The site on the metal-sulfur cluster biosynthesis protein YuaD poses a mixed chemical problem: a binder must cover helices where leucines and alanines lie among positively charged arginines, while also accommodating a polar, acidic loop. The binder here is a nanobody. All structures and binding outcomes described are computed by a model, and none has been measured.

Target sequence: MTVPSNSPGADLFGEPVPLPPQRFEARLAGTLIADGAGFETRAVPSLSVTLEGVPGDRHAGHARPADSRVPWYPRGTPIRNARQLSIVAPDELAEIARRLGVPEVRPEWIGANLVIEGVSRLTRLPPGTRLHFAGGAALAVEGENAPCRHAGRAVGDHFPSQEELDLAFVRAAKGLRGLVAWVERAGDLLAGTGIDVRVPEQRLWTC

Starting nanobody: DVQLQASGGGSVQAGGSLRLSCVASQNIAILNTVGWYRQVPGSQRERVALIVNMVILYAGSVEGRFTISRDNAKNSIYLQMNNLKPEDSAVYYCRAKRGTEYWGQGTQVTVSS

Predicted starting complex, target first:
């Protein structure tokens, strides 16, 4: 038995019918912080967030300097920081590991802040999805966290006997690397607790 | 110990196609990395295409024109080369690695303008 994917029917005028909003529960399996000198995060029991993100985390701030992900701005241009938290799913990390032929890819290695279970194809959650956490925080999904060679090198450093893992990671992690999000409402993120996932109506723009 | 036998080279005019084959003496399913390299005399051997477990990597100069594949049942690695250019002329070597590195003898590809 298959359920139709995100292919809506058509209305009276031949326009695609929007996909309705959805609401379901998920689990916050882990919380991590990058408060050291490097890219990697470390597991902690909880995070407290403000509208500037995770205090002490390397991606905290209201603004961030523009980088290669926003090539239409000069590097260093102050822009709104919509990448305050990196979110991953264990099943997506396991699939990356399988494609690479390595035993695992750990959230810490790729700088993740949150590990979320119970969301099918987490990386495909649409922008605008709201995550409401039992500890009071709310996050807004900005979108997919496209895999980069820096994260690939971080994974490769854990498997020095295997070559080209930095490049292979970029290919293997496409559509599996998770999400970036920003803090909509301050509060706590408590590992082991529930998440109320609120997916907005999805309207396909077809000009 | 793995022995690799490359074949399928030859002469072709620009725009033509060739298919290289590499037969391994052992089950290639256990090899993490397999691929094709090429070398022009006086130059370093360069990567053309690799399969790293399930991930495929191509050199930028061949992406879209070459396709690497493997057939574990036939212990074979293939390189389909389409829209060949004179600069693709080289000796092509298959390579496999699982800790130890194994190379085929090479097969000459010559593309005339």
């Amino acid at each position: 038995m298959t359920v139709p994917s995100n292919s809506p029917g058509a209305d009276l005028f031949g326009e695609p019918v929007p996909l309705p909003p959805q609401r379901f529960e998920a689990r916050l399996a882990g919380t991590l912080i990058a408060d050291g000198a490097g890219f990697e995060t470390r597991a902690v029991p909880s995070l407290s967030v403000t509208l500037e993100g995770v205090p002490g985390d390397r991606h905290a701030g209201h603004a961030r300097p523009a980088d290669s992900r926003v090539p239409w701005y000069p590097r260093g241009t102050p822009i709104r920081n919509a990448r305050q938290l990196s979110i991953v799913a264990p099943d997506e990390l396991a699939e990356i590991a399988r494609r690479l032929g390595v035993p695992e890819v750990r959230p810490e290695w790729i700088g993740a802040n949150l590990v979320i279970e119970g969301v099918s194809r987490l990386t495909r959650l649409p922008p605008g999805t709201r995550l409401h956490f039992a500890g009071g925080a709310a996050l807004a999904v900005e979108g997919e966290n496209a895999p980069c060679r820096h994260a690939g090198r971080a994974v490769g450093d854990h498997f020095p006997s295997q070559e080209e893992l930095d490049l292979a990671f970029v290919r293997a992690a496409k559509g599996l690397r998770g999400l970036v999000a920003w803090v909509e409402r301050a509060g706590d993120l408590l590992a082991g607790t529930g998440i109320d996932v609120r997916v907005p109506e999805q309207r396909l723009w077809t000009c | 110990d793995v022995q690799l036998q490359a074949s399928g080279g030859g002469s072709v005019q620009a725009g033509g196609s060739l298919r290289l084959s590499c037969v391994a003496s052992q089950n290639i399913a256990i090899l993490n990395t397999v691929g094709w390299y090429r070398q022009v005399p006086g130059s370093q051997r360069e990567r053309v295409a690799l399969i790293v477990n399930m991930v495929i990597l191509y050199a930028g100069s061949v992406e879209g024109r070459f396709t690497i594949s493997r057939d574990n049942a036939k212990n074979s690695i293939y390189l389909q080369m389409n829209n060949l250019k004179p600069e693709d002329s080289a000796v092509y070597y298959c390579r496999a690695k699982r800790g130890t590195e194994y190379w085929g003898q090479g097969t000459q590809v010559t593309v005339s303008s």

Numbering is sequential along each chain, with no antibody scheme. In the starting model, the nanobody's CDR2 loop lies against target residues 98–101 and the helix bearing Ala168 and Arg171. Binder Arg95 and Lys97, in CDR3, form salt bridges with target Glu163, while framework Arg47 and Glu63 pair with target Glu164 and Arg171, respectively.

## Variant 1: V55R

Q: What does V55R, in CDR2, do to the starting design?

A: The modelled interaction gets much weaker, so valine stays. Binder Val55 nestles among target Arg99, Ala168, Arg171 and Ala172, whereas the variant cannot be placed reliably. A long, positive side chain probably suits neither the space nor the flanking arginines.

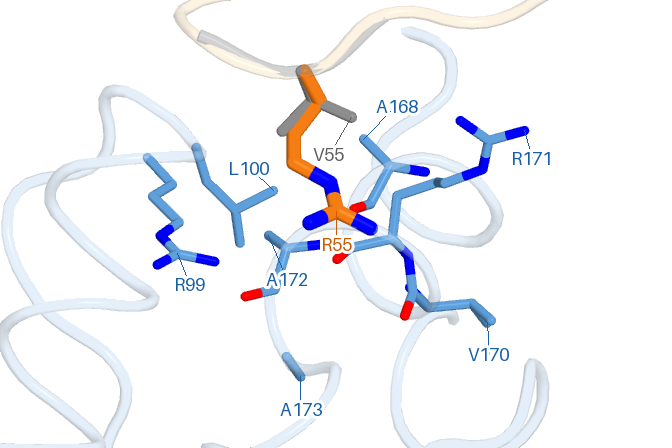
V55R laid onto the earlier pose, with the old side chain gray, the new one orange, and target residues including Arg99, Ala168 and Arg171 blue. These views use one predicted model apiece and draw its polar contacts as dashes; only those that persist from model to model count as bonds in the text.

## Variant 2: K97F

Q: What happens when K97F puts an aromatic ring in CDR3?

A: The modelled interaction gets stronger, and K97F is carried forward. Binder Phe97 gives up lysine's salt bridge but still rests against target Glu163. That charge pair may be dispensable because binder Arg95 offers another.

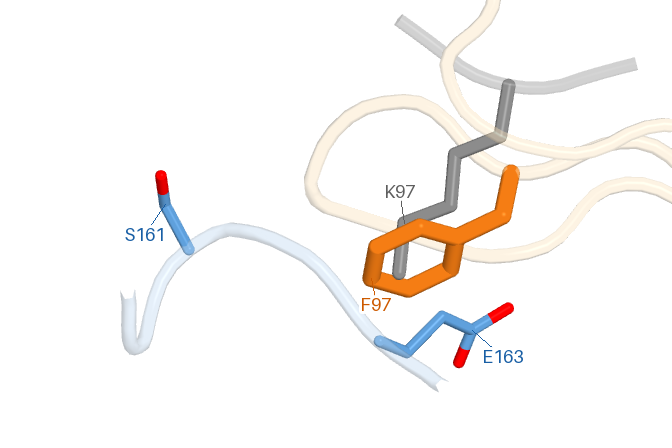
K97F beside target Ser161 and Glu163.

## Variant 3: V55A

Q: How does the design respond to V55A, which shortens this CDR2 side chain?

A: Its modelled interaction becomes much weaker, and the replacement is dropped. No dependable binding arrangement emerges. Alanine probably underfills the space valine occupies by target Ala168 and Ala172; together with the arginine result, this suggests a need for moderate nonpolar bulk.

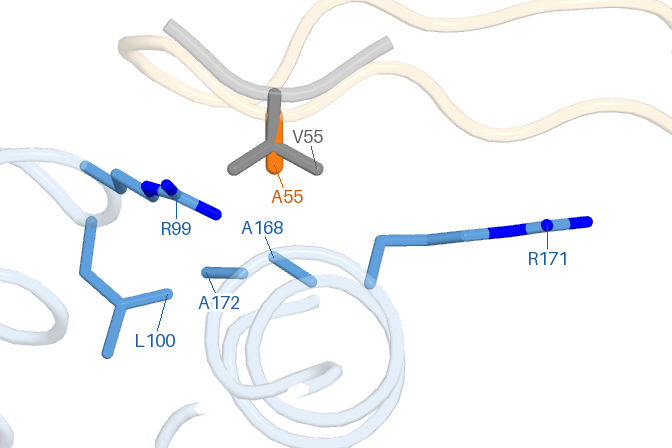
V55A among target Arg99, Ala168, Arg171 and Ala172.

## Variant 4: N53G

Q: What follows from removing a CDR2 side chain with N53G?

A: A stronger modelled interaction makes this the best design so far. Binder Asn53 hydrogen-bonds to the backbone of target Arg98 and Arg99, while glycine only grazes target residues 99–101. However, binder Asn32 gains a hydrogen bond to the backbone of target Leu100, so glycine may give CDR1 room to settle.

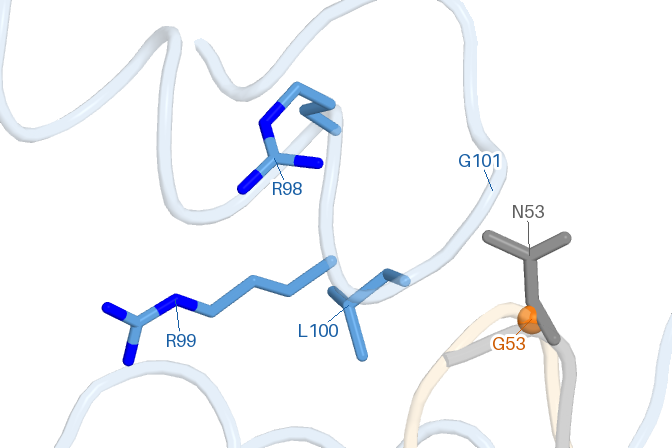
N53G next to target Arg98, Arg99, Leu100 and Gly101.

## Variant 5: T33R and V52L

Q: How do T33R in CDR1 and V52L in CDR2 fare together?

A: They weaken the modelled interaction greatly, and neither is kept. Beforehand, binder Thr33 brushes target Glu163 and binder Val52 sits against target Ala168; afterwards, the complex is uncertain. Either larger side chain could crowd the interface.

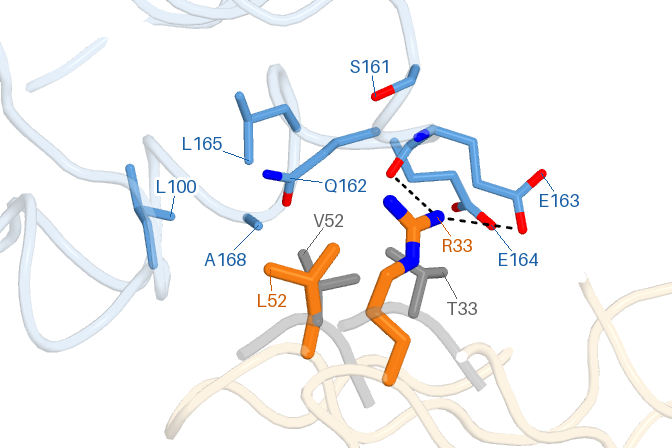
T33R and V52L with target Glu163, Glu164 and Ala168.

## Variant 6: G99L

Q: What is the effect of G99L in CDR3?

A: The modelled interaction is much weaker, so glycine remains. Binder Gly99 makes a main-chain hydrogen bond with the backbone of target Ser161, which leucine hardly reaches. A side chain may obstruct the required approach or loop shape.

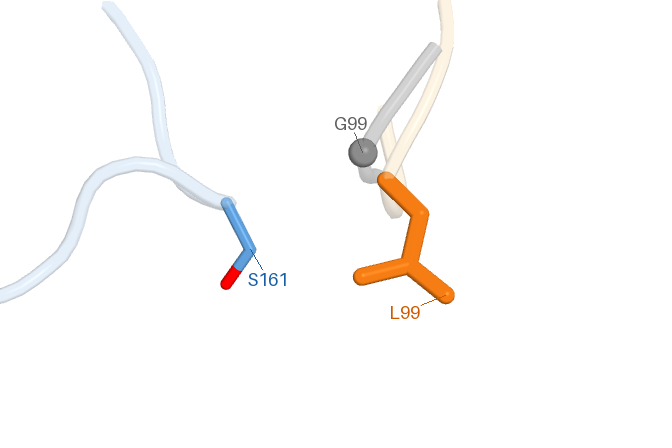
G99L near target Ser161.

## Variant 7: L31M and N32S

Q: What comes of pairing L31M and N32S in CDR1?

A: The modelled interaction is about the same, and the pair is set aside. Neither residue at binder position 31 has a lasting target contact. Ser32 still touches target Gln162 but lacks asparagine's hydrogen bonds to it and to target Leu100. The contacts do not explain why this costs so little.

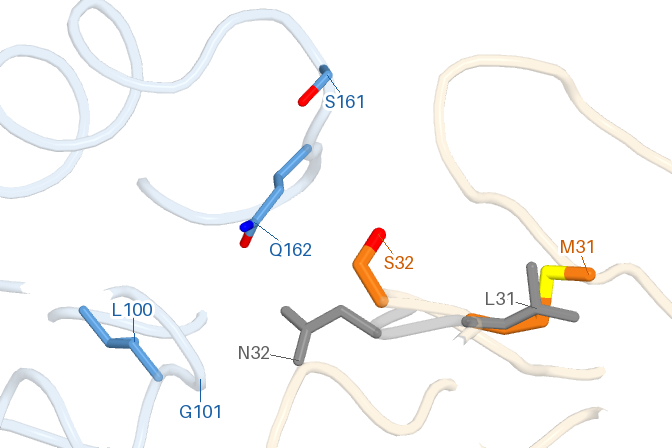
L31M and N32S with target Leu100, Gly101 and Gln162.

## Variant 8: I28L and M54L

Q: What do I28L in CDR1 and M54L in CDR2 change?

A: Together they strengthen the modelled interaction, and both are retained. Binder position 28 makes no consistent target contact either way. Leu54, like methionine, lies against target Arg98 and Arg99 and shares a backbone hydrogen bond with the latter. These unchanged contacts reveal neither the cause nor which replacement matters.

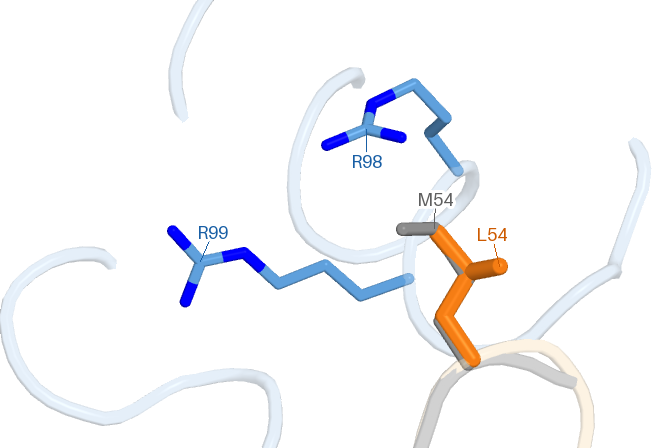
M54L beside target Arg98 and Arg99.

## Variant 9: E101Q

Q: Does removing a CDR3 charge with E101Q matter?

A: The modelled interaction hardly changes, so the best design so far stands. Neither glutamate nor glutamine engages the target steadily here, which is consistent with the charge mattering little.

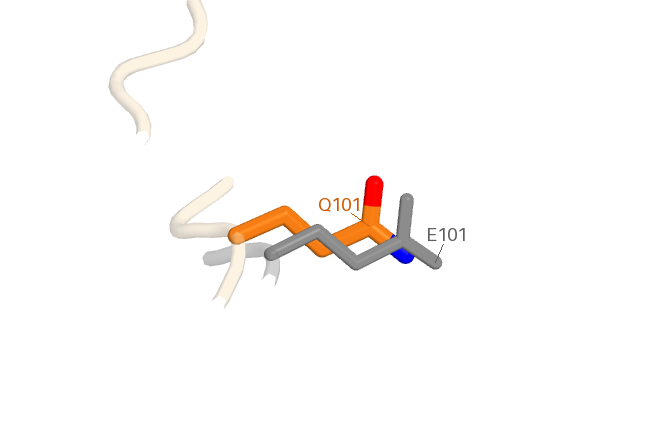
E101Q, with no target residue close enough to draw.

## Variant 10: G99V

Q: How does G99V, adding a branched side chain to CDR3, turn out?

A: It makes the modelled interaction much weaker and is discarded. The backbone hydrogen bond to target Ser161 disappears, as does binder Thr33's packing against target Glu163. Valine's restricted backbone may be unable to copy glycine's shape.

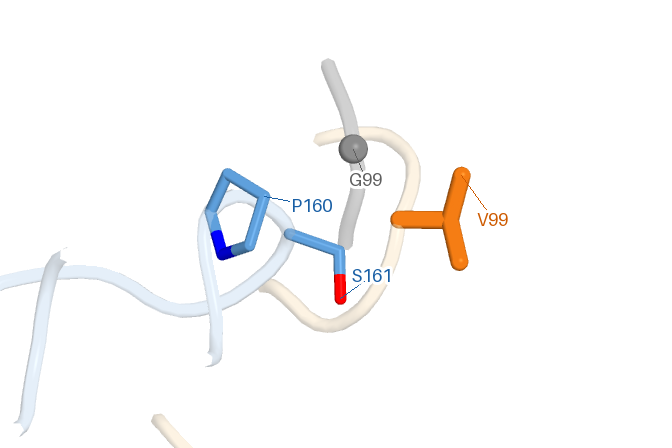
G99V near target Pro160 and Ser161.

## Variant 11: I56D

Q: What happens when I56D brings a negative charge into CDR2?

A: The modelled interaction stays roughly level, and isoleucine is kept. Binder Ile56 hydrogen-bonds through its backbone to target Arg171, whereas aspartate only skims that residue, forming no salt bridge. New packing between binder Leu57 and target Ala168 may offset the loss.

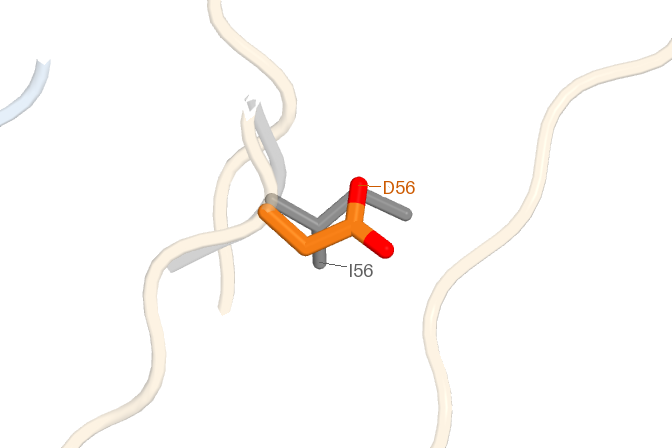
I56D, with no target residue near enough to be shown.

## Variant 12: F97L

Q: What does F97L, trading the CDR3 ring for an aliphatic group, do?

A: The modelled interaction gets weaker, so Phe97 stays. In the best design so far, the ring spans target Ser161, Gln162 and Glu163. Leucine covers only the last two, and binder Thr33 stops packing against Glu163. The broad ring seems to suit this loop better.

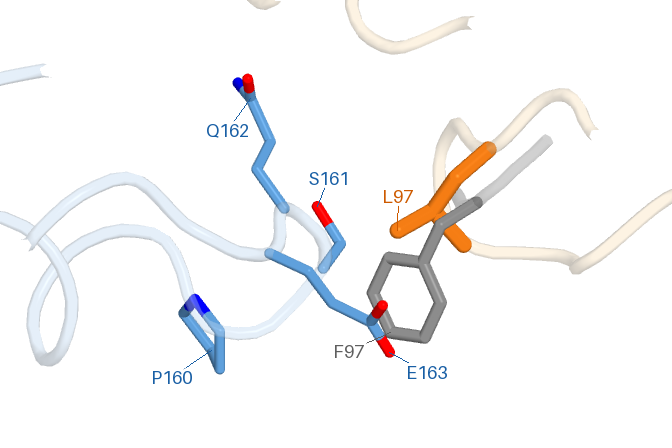
F97L alongside target Ser161, Gln162 and Glu163.

## Variant 13: L57Y

Q: How does L57Y in CDR2 compare?

A: There is little difference in the modelled interaction, and leucine remains. Tyrosine turns light contacts with target Leu167, Ala168 and Arg171 into closer packing and hydrogen-bonds to the Leu167 backbone. The cost of removing water from its hydroxyl might cancel these gains.

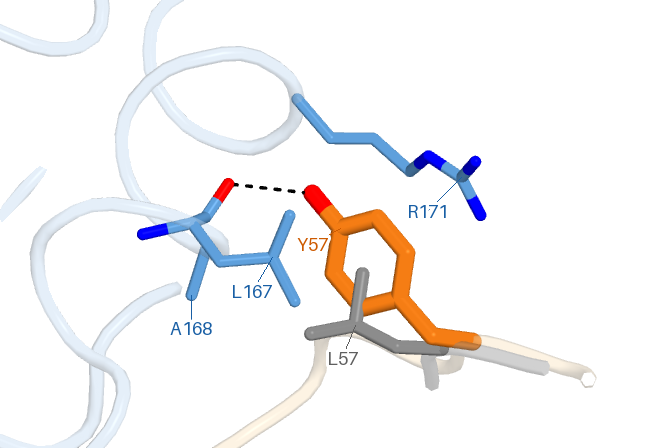
L57Y by target Leu167, Ala168 and Arg171.

## Variant 14: L31F, T33S, R98E and E101Q

Q: What results from combining L31F and T33S in CDR1 with R98E and E101Q in CDR3?

A: The modelled interaction grows stronger, and all four are carried forward. Binder Ser33 hydrogen-bonds to target Glu163, where threonine bonds to that residue's backbone. Binder Glu98 lightly contacts target Gln162 as well as Ser161, while binder positions 31 and 101 still lack stable contacts. No single replacement can be credited, although E101Q alone changes little.

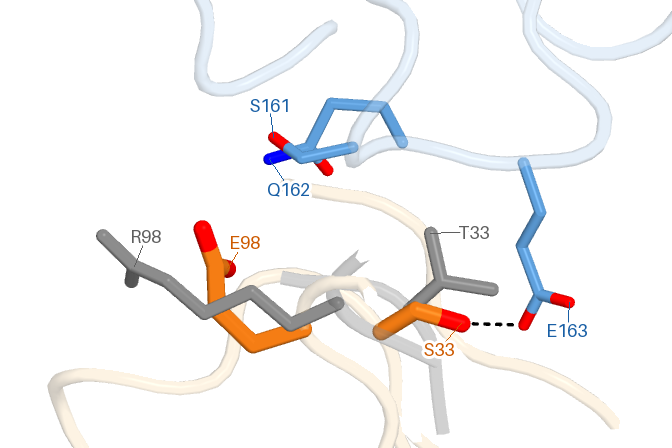
T33S and R98E with target Ser161, Gln162 and Glu163.

## Variant 15: G53S

Q: What does a small polar side chain do in CDR2, with G53S?

A: It leaves the modelled interaction much weaker, so glycine stays. Serine hydrogen-bonds to the backbone of target Arg99 and Gly101, and binder Glu63 gains a salt bridge with target Arg171. Yet binder Asn32 loses its contacts with target Leu100 and Gly101. Since variant 7 tolerates similar losses, a wider shift in loop fit may be responsible.

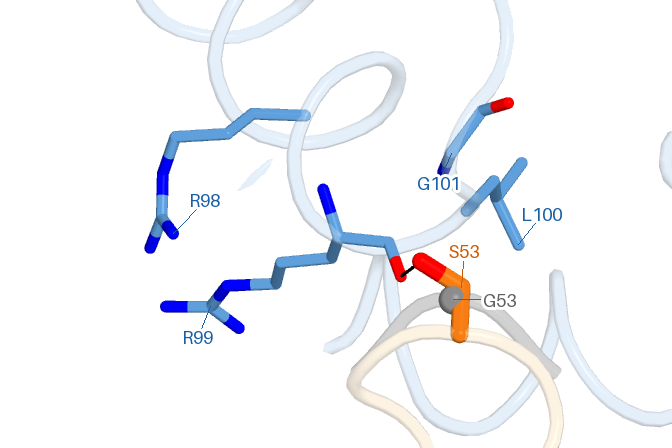
G53S beside target Arg99, Leu100 and Gly101.

## Variant 16: G53Y and L57F

Q: How do two aromatic replacements in CDR2, G53Y and L57F, fare?

A: The modelled interaction weakens sharply, and both are dropped. Binder Gly53 lies near target residues 99–101 and binder Leu57 leans on target Arg171, but the variant has no trustworthy placement. Crowding at position 53 is the likelier cause, since position 57 tolerates tyrosine.

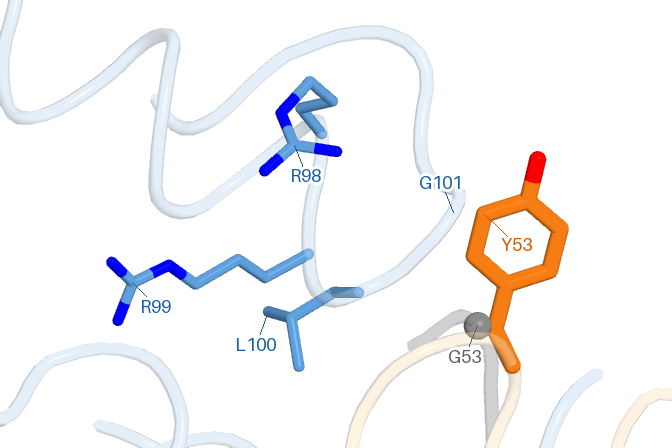
G53Y with target Arg98, Arg99, Leu100 and Gly101.

## Variant 17: L50Y and G53N

Q: What happens in CDR2 when L50Y accompanies G53N, a return to asparagine?

A: A much weaker modelled interaction results, and neither is adopted. Binder Leu50 rests against target Glu164, whereas tyrosine merely grazes target Leu167. Binder Asn53 takes over hydrogen bonds to target Leu100 and Gln162 from binder Asn32, which bonds to the backbone of target Glu163 instead. Despite added packing by binder Val52 and Val55, the rearranged interface appears to fit less well, and either replacement could contribute.

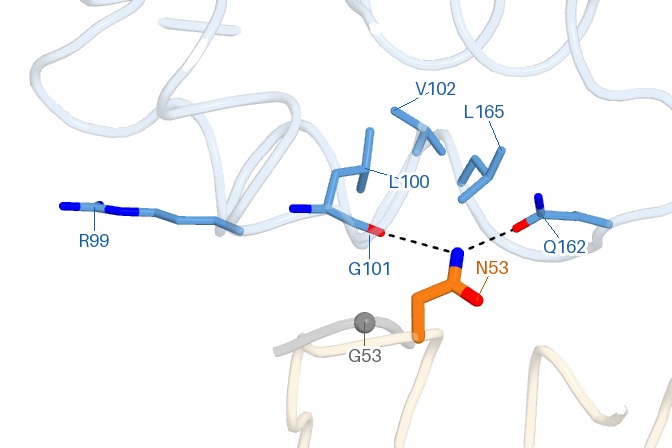
G53N among target Leu100, Gly101 and Gln162.

## Variant 18: G99R

Q: What does G99R, a long, charged addition to CDR3, bring?

A: The modelled interaction gets weaker, and glycine is retained. Arginine lies against target Ser161 but lacks the backbone hydrogen bond. That packing may explain why it costs less than leucine or valine.

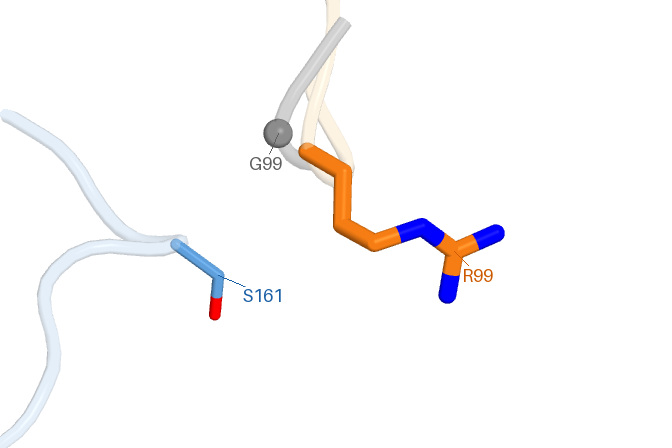
G99R next to target Ser161.

## The final design

Variant 14 is the best overall, with a confidently predicted interface and a much stronger modelled interaction than the start. It carries I28L, L31F, T33S, N53G, M54L, K97F, R98E and E101Q.

Final sequence: DVQLQASGGGSVQAGGSLRLSCVASQNLAIFNSVGWYRQVPGSQRERVALIVGLVILYAGSVEGRFTISRDNAKNSIYLQMNNLKPEDSAVYYCRAFEGTQYWGQGTQVTVSS

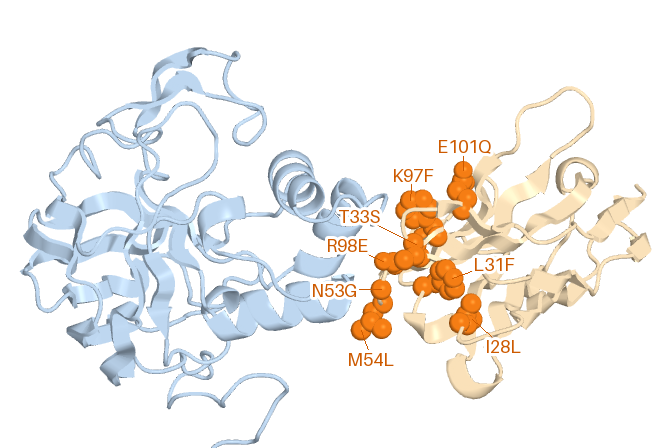
The final complex, with the target pale blue, the binder pale orange and side chains that differ from the start as orange spheres.

## What this target wants

Against the target's helices, the predictions favor compact nonpolar side chains, especially binder Val55 by target Ala168, Arg171 and Ala172. Binder Val52 and Leu57 extend that patch, while Leu54 and Ile56 supply backbone hydrogen bonds.

Along the acidic loop, they favor phenylalanine over lysine or leucine at binder position 97. The final model surrounds this loop with small polar residues at binder positions 32 and 33, packing from Leu50, and salt bridges from Arg47 and Arg95, although those arginines are never varied.

Finally, the predictions favor glycine at binder positions 53 and 99. They argue against adding a side chain at either, even one that makes new contacts, and against shrinking Val55 or giving it a long, positive replacement.